Binder design against a phenylacetic acid degradation protein from Paracoccus

Target, phenylacetic acid degradation protein (the sequence may be one domain of it): MGIRILHADRDAVAATMPAVEGLSNRNGVLHGGAIMGLADHVGGTAATINLGPGQATTTLESKTNFLRPIRIGDTAHARCVALHRGRTAMIWQTTITRDDGKVAAIVTQTQMILEWRDGG
Starting binder, a 91-residue minibinder: GRERDRRIARVLAEAFEVVMERLMESDDLDPQDPSTRLILTNSKGERKRIPLRAFYAHYALSQAGLLGLEIDEDLAEALLDIDPSRVEIEQ

Computed backbone of the complex, before any changes:
Amino acid sequence: MGIRILHADRDAVAATMPAVEGLSNRNGVLHGGAIMGLADHVGGTAATINLGPGQATTTLESKTNFLRPIRIGDTAHARCVALHRGRTAMIWQTTITRDDGKVAAIVTQTQMILEWRDGG
Amino acid sequence: GRERDRRIARVLAEAFEVVMERLMESDDLDPQDPSTRLILTNSKGERKRIPLRAFYAHYALSQAGLLGLEIDEDLAEALLDIDPSRVEIEQ
Repeated sequence: MGIRILHADRDAVAATMPAVEGLSNRNGVLHGGAIMGLADHVGGTAATINLGPGQATTTLESKTNFLRPIRIGDTAHARCVALHRGRTAMIWQTTITRDDGKVAAIVTQTQMILEWRDGG
Repeated sequence: GRERDRRIARVLAEAFEVVMERLMESDDLDPQDPSTRLILTNSKGERKRIPLRAFYAHYALSQAGLLGLEIDEDLAEALLDIDPSRVEIEQ
């Protein structure tokens, strides 16, 4: 998918994904599945960075709002930030923007915090 | 309890539609800008400003069924007495 991480820390993950022909739907637009995959990658990265010893995470829910198309030849720019870092769950929001700066999609992911159990 | 959480979830969902409409209409709104506020107006016309990020967080918690575990109680009280169709975004 050509995902390139530009920045990753506990508060934010930024990445790019070129909208290449292999990721197109039949209308010359970046496929919604590719957008969701980009968001899953950056959201999973952000959640993993925020785990403590003996913790794991799993995605409980992911919701994508598609607002504007991204044409083949453009680049999808993802920025994932924490909306909530709680005791049992984290909420990560990824905004996907086009080269012109306009928001194409907003992805909101609920990541559950699980305690790792030895032998279990 | 659960009825309170369902009422809050309904308010959040209705307000979310207004937020999505504004994001579709505006080329310049950045939902991740920490200075962006959602304005809530109660039945008395009183206005409360919250970060748009906090609204999104509570909306996501409501969709996941986690409101009862992780909700900000001050925000919860505000949401119980607003018209969600009147929410506004302030940058």

All structures and outcomes below are computed predictions; none comes from a binding measurement.

1. Trial 1 makes one mutation in the starting binder, Y56->W, in helix 2. It is predicted to boost binding by a large margin, so W56 is carried forward in the new incumbent. Y56 packs against the target's L83 and I106, two nonpolar strand residues. W56 keeps both contacts and adds packing and a hydrogen bond to the target's T108, while the binder's E70 loses its packing on H84. A likely reason is that tryptophan, larger than tyrosine but still aromatic and able to hydrogen-bond, covers more of this mixed surface.

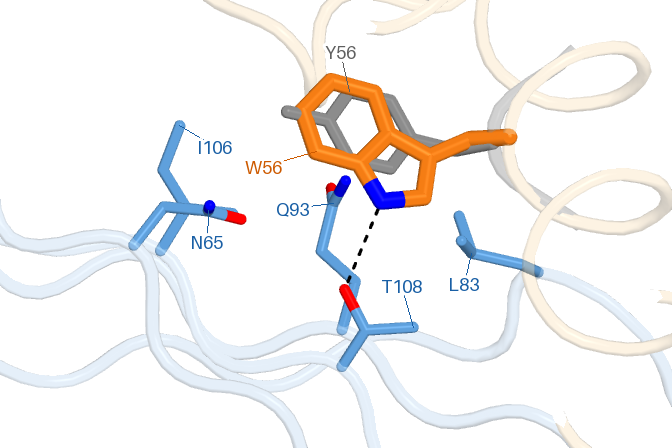
Y56->W beside target residues N65, L83, Q93, I106 and T108, with the old side chain in gray, the new one in orange and the target in blue. These views use one predicted model apiece and draw its polar contacts as dashes; the description keeps to bonds found in a majority of the models.

2. Trial 2 combines M24->E in helix 1 with L69->E in helix 3. The pair is predicted to be advantageous, a plain gain, and both mutations join W56 in the incumbent. M24 packs on the target's L67 and its backbone hydrogen-bonds to R68; E24 does the same on both counts. L69 has no steady contact with the target, and E69 only grazes T88. E70 packs on H84 again. The listed contacts hardly change, so they do not explain the gain fully. Added negative charge near a target surface that includes the basic R68 may help, but the trial cannot say which mutation matters more.

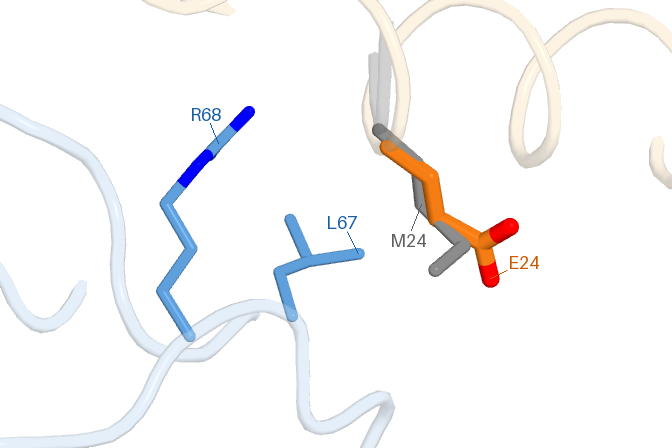
M24->E beside target residues L67 and R68.

3. Trial 3 pairs Q32->L, in a loop, with A64->Y, in helix 2. Together they are predicted to be severely damaging, and the incumbent stands. In the incumbent, the Q32 side chain hydrogen-bonds to the backbone of the target's R79 and Q93 and to T95, and it packs on V81 and T95. A64 is a small residue resting on T110. The model gives no dependable placement for the double variant, so its new contacts cannot be read. Leucine cannot form glutamine's side-chain hydrogen bonds, which may contribute, but the bulkier Y64 could be equally to blame.

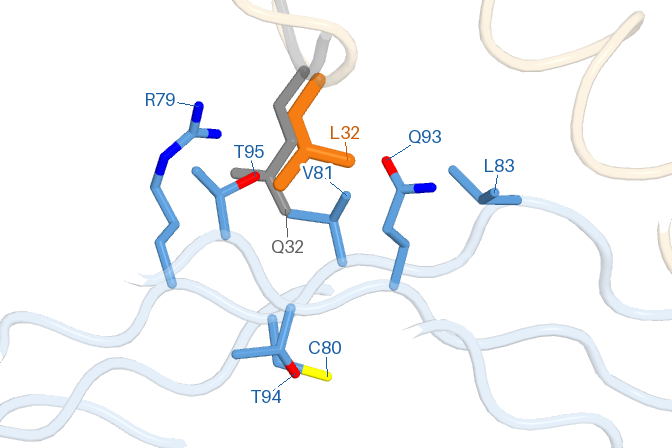
Q32->L beside target residues R79, C80, V81, L83, Q93, T94 and T95.

4. Trial 4 tests Y59->T in helix 2. It is predicted to diminish binding, and the incumbent keeps Y59. That tyrosine hydrogen-bonds to the target's K63, a basic strand residue. T59 has no steady contact with the target, although W56 now packs on T108 as well. Threonine is polar but much smaller than tyrosine, so it probably fails to span the distance to K63.

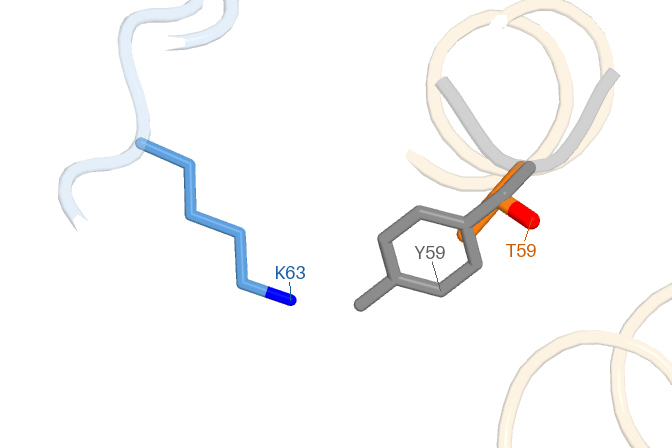
Y59->T beside target residue K63.

5. Trial 5 makes the mutation L61->M in helix 2. It is predicted to be tolerated, with binding about level with the incumbent, which is retained. L61 packs on the target's H84 and I91, and M61 packs on the same two residues; W56 also gains packing on T108. Leucine and methionine are both nonpolar and similar in size, which probably explains why the exchange costs so little.

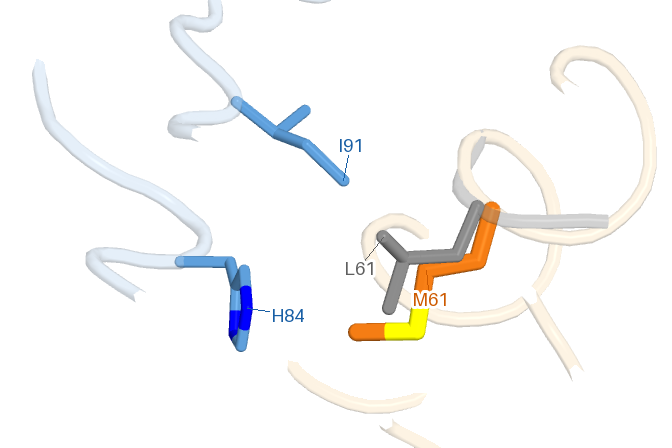
L61->M beside target residues H84 and I91.

6. Trial 6 joins Q32->E in the loop to W56->Y in helix 2, the second of which restores the starting residue. The combination is predicted to diminish binding greatly, and it is not adopted. Q32 hydrogen-bonds to the backbone of the target's R79 and Q93 and to T95, while W56 packs on L83 and I106 and hydrogen-bonds to T108. No reliable arrangement of the variant emerges, so neither replacement's contacts can be described. Trial 1 already predicts a large advantage for tryptophan over tyrosine at 56, so the return to Y56 may account for much of the loss. The effect of E32 remains unresolved.

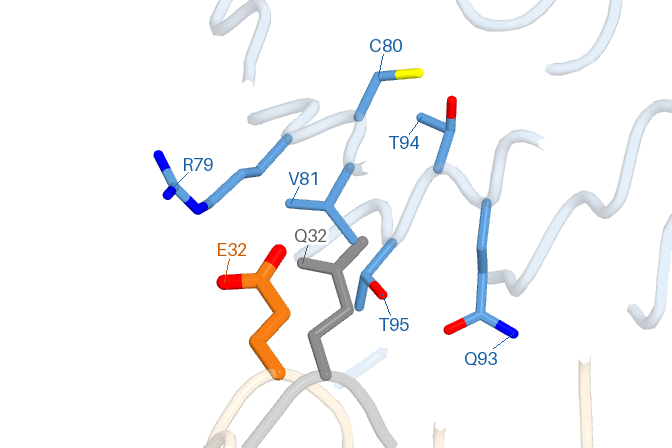
Q32->E beside target residues R79, C80, V81, Q93, T94 and T95.

7. Trial 7 changes A60->S in helix 2 and E70->Y in helix 3. The pair is predicted to be highly damaging, and the incumbent is unchanged. S60 still packs on the target's I91, as A60 does. E70 packs on H84 and hydrogen-bonds to it; Y70 keeps the packing but exchanges that hydrogen bond for one to T88. L61 also loses its packing on H84. Loss of the negative charge at 70 may hurt beside a histidine, though the added hydroxyl at 60 cannot be cleared of blame.

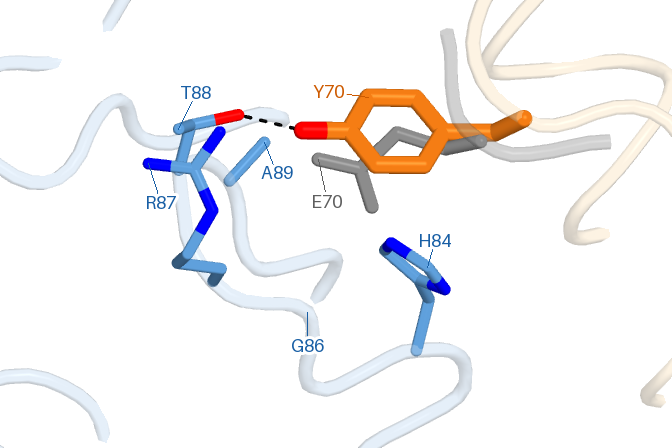
E70->Y beside target residues H84, G86, R87, T88 and A89.

8. Trial 8 shortens a helix 1 side chain with M20->A. Binding is predicted to diminish, and M20 stays in the incumbent. M20 packs on the target's N65 and L67, whereas A20 has no steady contact. Nearby, L23 picks up packing on L67 and I106, but E24 loses L67, and D27 gives up its salt bridge with R68 for simple packing. The likeliest reason is the loss of methionine's long nonpolar side chain, which the new L23 contacts do not make good.

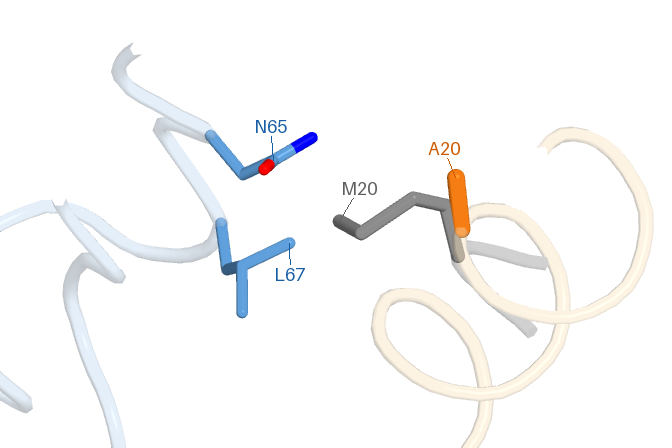
M20->A beside target residues N65 and L67.

9. Trial 9 makes the mutation D27->E in the loop after helix 1. It is predicted to be tolerated, leaving binding about where it was, and the incumbent keeps D27. D27 forms salt bridges with two basic target residues, R68 and K102, and packs on K102. E27 keeps the salt bridge with K102 and packs on both residues, but loses the salt bridge with R68. Since aspartate and glutamate carry the same negative charge, attraction to this basic patch probably survives the extra length.

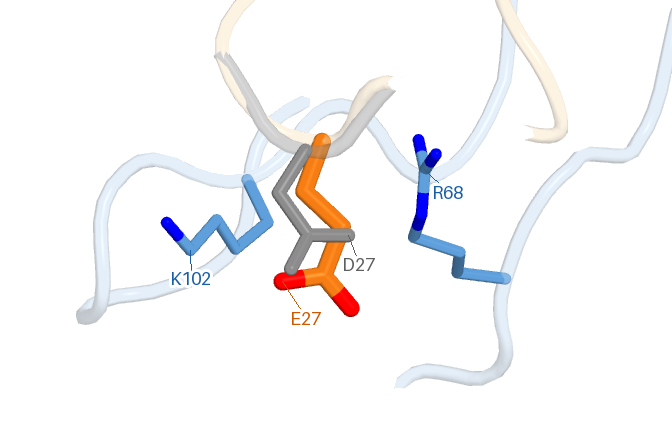
D27->E beside target residues R68 and K102.

10. Trial 10 tests L23->G in helix 1. It is predicted to be damaging to a large degree, and the incumbent holds. The backbone of L23 hydrogen-bonds to the target's R68; G23 has no steady contact. The disturbance spreads: M20 and E24 lose their packing on L67, and E24 loses its own backbone hydrogen bond to R68. P31 gains packing on Q93. Glycine has no side chain and makes helices more flexible, so this end of helix 1 may no longer be held in place.

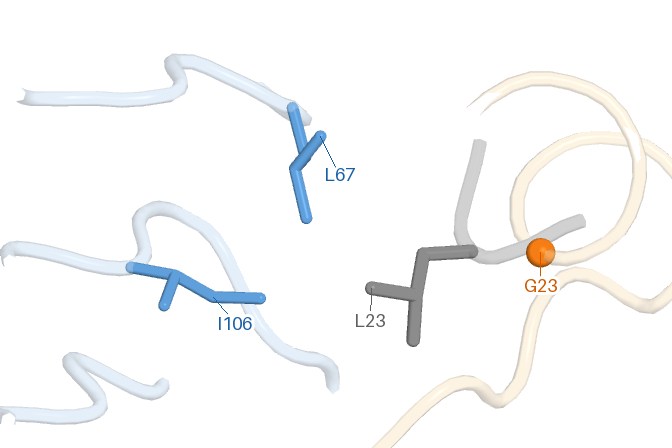
L23->G beside target residues L67 and I106.

11. Trial 11 returns to the same position with L23->A. This, too, is predicted to diminish binding, though by less than glycine does, and L23 remains. A23 keeps the backbone hydrogen bond to the target's R68 and packs on L67. Elsewhere E24 loses its packing on L67, D27 loses its salt bridge with R68, and P31 gains packing on Q93. Alanine suits a helix better than glycine but is far smaller than leucine, which may be why the loss is real yet milder.

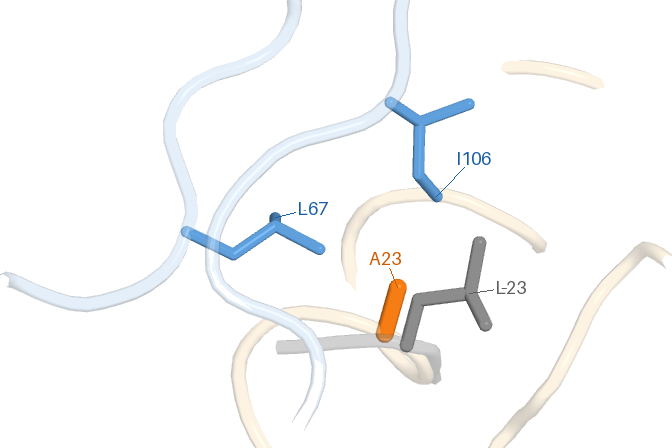
L23->A beside target residues L67 and I106.

12. Trial 12 enlarges a small helix 2 residue with A60->L. The mutation is predicted to be strongly damaging, and the incumbent retains A60. A60 packs on the target's I91; L60 does so too and adds T108. Yet W56 loses its hydrogen bond to T108, M20 its packing on L67, and E24 its backbone hydrogen bond to R68. The added bulk probably crowds a close-fitting part of the interface, costing more than its extra nonpolar contact returns.

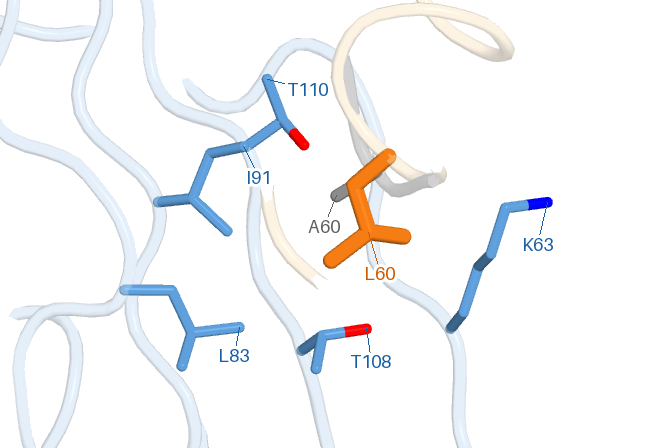
A60->L beside target residues K63, L83, I91, T108 and T110.

13. Trial 13 combines Q32->K in the loop with E70->Y in helix 3. The double variant is predicted to diminish binding severely, and the incumbent is kept. It gives up Q32, with its hydrogen bonds to T95 and to the backbone of R79 and Q93, and E70, with its hydrogen bond to H84. The prediction does not settle on a trustworthy pose, so what K32 and Y70 would touch is unknown. Both mutations make the binder less negative, which may be unfavorable near the target's basic residues, but their separate effects cannot be told apart.

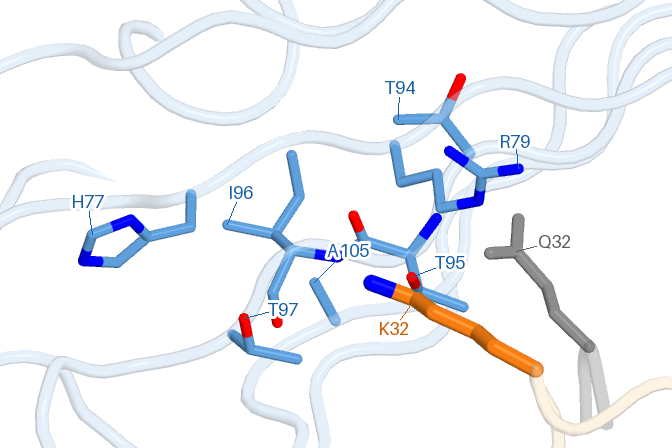
Q32->K, laid onto the earlier design's pose, beside target residues H77, R79, T94, T95, I96, T97 and A105.

14. Trial 14 pairs W56->T in helix 2 with E70->D in helix 3. Together they are predicted to be tolerated, about equal to the incumbent, which remains in place. T56 keeps only the packing on the target's L83, losing I106 and the hydrogen bond to T108. D70 still packs on H84 without the hydrogen bond. F16 and Y59 now pack on K63, and M20 on I106, while Y59 loses its hydrogen bond to K63, M20 its packing on L67 and P31 its packing on I106. These exchanges may balance out, but the contacts do not settle it. The result also cautions that tryptophan's extra contacts may not be the whole story at 56.

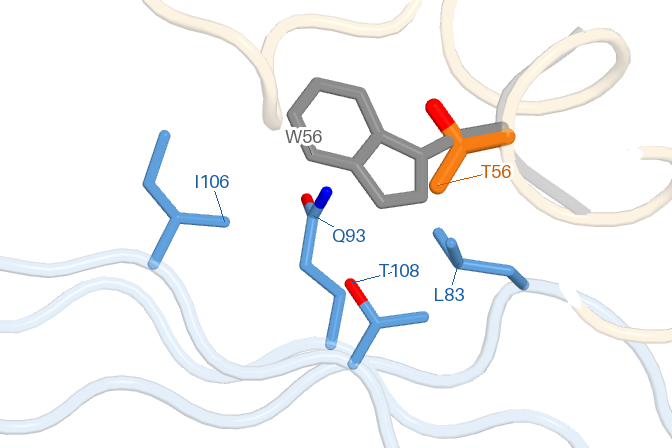
W56->T beside target residues L83, Q93, I106 and T108.

15. Trial 15 makes the mutation L66->T in helix 3. It is predicted to be damaging, a plain loss, and L66 stays. L66 makes only slight contact with the target's A89, T110 and M112, and T66 makes no steady contact at all. W56 gains packing on T108. Threonine is smaller and more polar than leucine, so it probably offers less to this largely nonpolar edge.

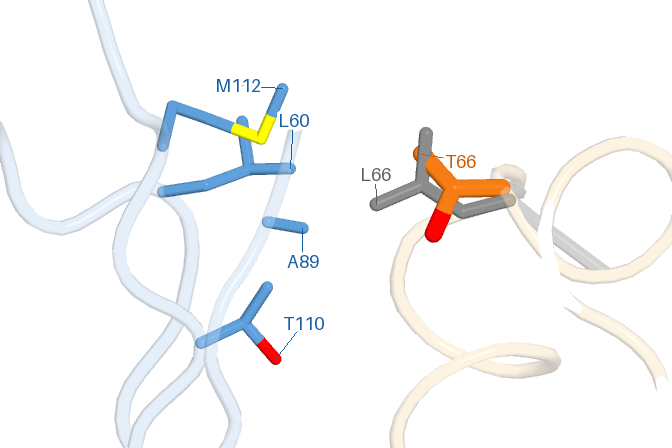
L66->T beside target residues L60, A89, T110 and M112.

16. Trial 16 tests D30->V in the loop. Binding is predicted to diminish, and the incumbent keeps D30. D30 lightly brushes the target's T95; V30 has no steady contact. E24 also loses its packing on L67, and E70 its packing on H84. So slight a direct contact does not readily explain the loss, though removing a negative charge from a binder that faces several basic residues may play a part.

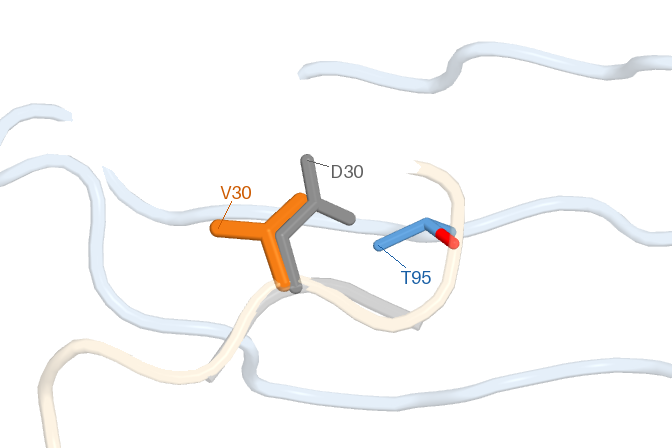
D30->V beside target residue T95.

17. Trial 17 changes two loop residues, L29->A and P31->E. The pair is predicted to be damaging, and neither mutation is adopted. L29 lightly touches the target's V103, a contact A29 lacks. P31 packs on T95 and I106; E31 keeps both and adds a hydrogen bond to T95. Meanwhile L23 loses its backbone hydrogen bond to R68, and D27 its packing on K102. The new hydrogen bond evidently does not compensate. Loss of proline's rigidity may loosen the loop, but L29->A could also be responsible.

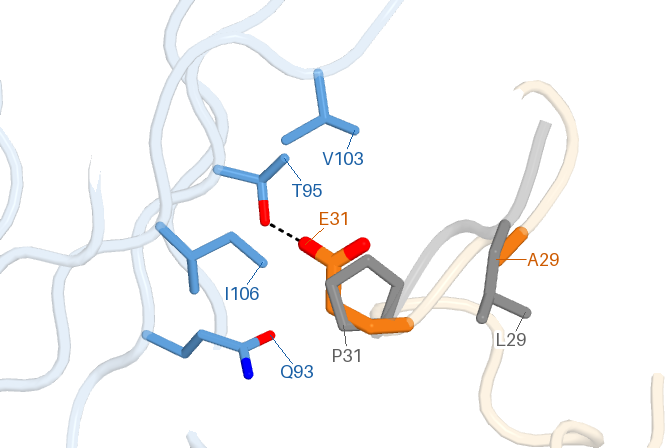
P31->E and L29->A beside target residues Q93, T95, V103 and I106.

18. Trial 18 joins A57->F in helix 2 to E70->H in helix 3. The combination is predicted to reduce binding drastically, and the incumbent is untouched. A57 is a small residue packed on the target's L83, and E70 packs on and hydrogen-bonds to H84. The modelled complex is too uncertain to show what F57 and H70 do. A large ring in place of alanine may not fit, and histidine lacks glutamate's negative charge; either could contribute, and the trial does not separate them.

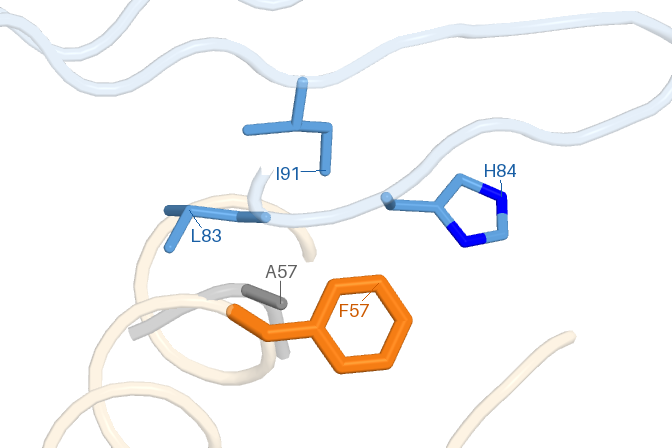
A57->F beside target residues L83, H84 and I91.

19. Trial 19 combines K44->D, in a loop, with I89->F, in strand 3. The pair is predicted to be tolerated, with no clear change in binding, and the incumbent stays as it is. Neither K44 nor I89 has steady contact with the target, and neither do D44 and F89. Distance from the interface is the simplest explanation: even a reversal of charge and an added ring matter little there.

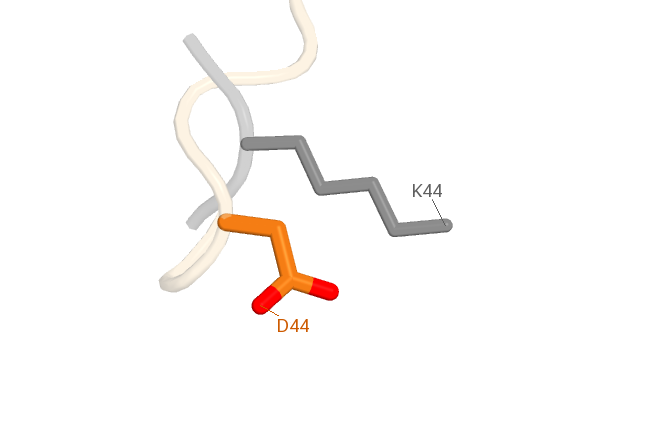
K44->D, with no target residue close enough to be drawn.

The overall best is the design set in trial 2, which carries Y56->W, M24->E and L69->E. Its predicted advantage over the starting binder is large, and its interface is modelled with confidence.

Final binder: GRERDRRIARVLAEAFEVVMERLEESDDLDPQDPSTRLILTNSKGERKRIPLRAFWAHYALSQAGLLGEEIDEDLAEALLDIDPSRVEIEQ

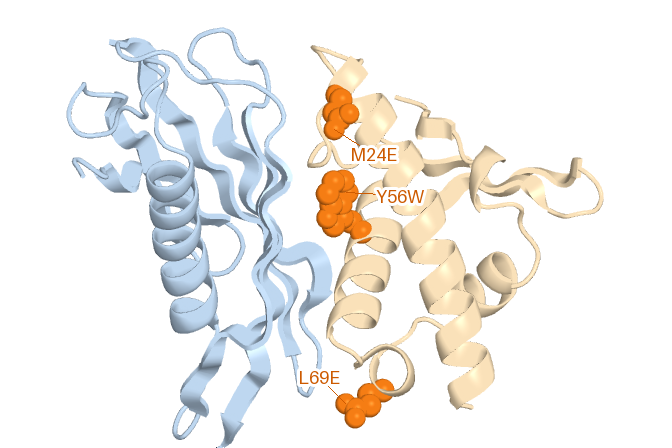
The whole final complex, with the target in pale blue, the binder in pale orange and the side chains that differ from the start as orange spheres.

What this target wants from a binder, as far as the predictions show, is a closely fitted nonpolar core with polar and negatively charged groups around it. In helix 1, they favor long nonpolar side chains at 20 and 23: M20 reaches N65 and L67, and shortening L23 costs more as more of it is removed. In helix 2, position 61 accepts leucine or methionine against H84 and I91, while position 60 favors alanine over leucine. Small residues also serve at 57 and 64, but the larger ones there were tried only alongside other mutations. L66 in helix 3 is favored over threonine despite its light contact.

At 56, tryptophan is strongly favored over tyrosine beside L83, I106 and T108. It is not shown to be indispensable, because threonine is tolerated when D70 accompanies it. Y59 is favored over threonine, probably for its reach to K63.

The target's basic residues favor negative charge opposite them. Position 27 accepts aspartate or glutamate near R68 and K102, and E24 belongs to an advantageous pair, though its own share is unknown. At 70, near H84, glutamate is the safest choice; aspartate is tolerated in company with T56, while tyrosine and histidine appear only in strongly damaging pairs. Q32 is best kept for its hydrogen bonds to T95 and to the backbone of R79 and Q93. Leucine, glutamate and lysine there all coincide with large losses, but always with a second mutation present.

The predictions therefore advise against trimming the nonpolar side chains of helix 1, adding bulk at 60, or giving up D30. They also advise against changing L29 and P31 together. Positions without target contact, such as 44 and 89, appear freer to vary. A new contact is no guarantee of gain: L60, Y70 and E31 each make one in a variant that is predicted to bind less well.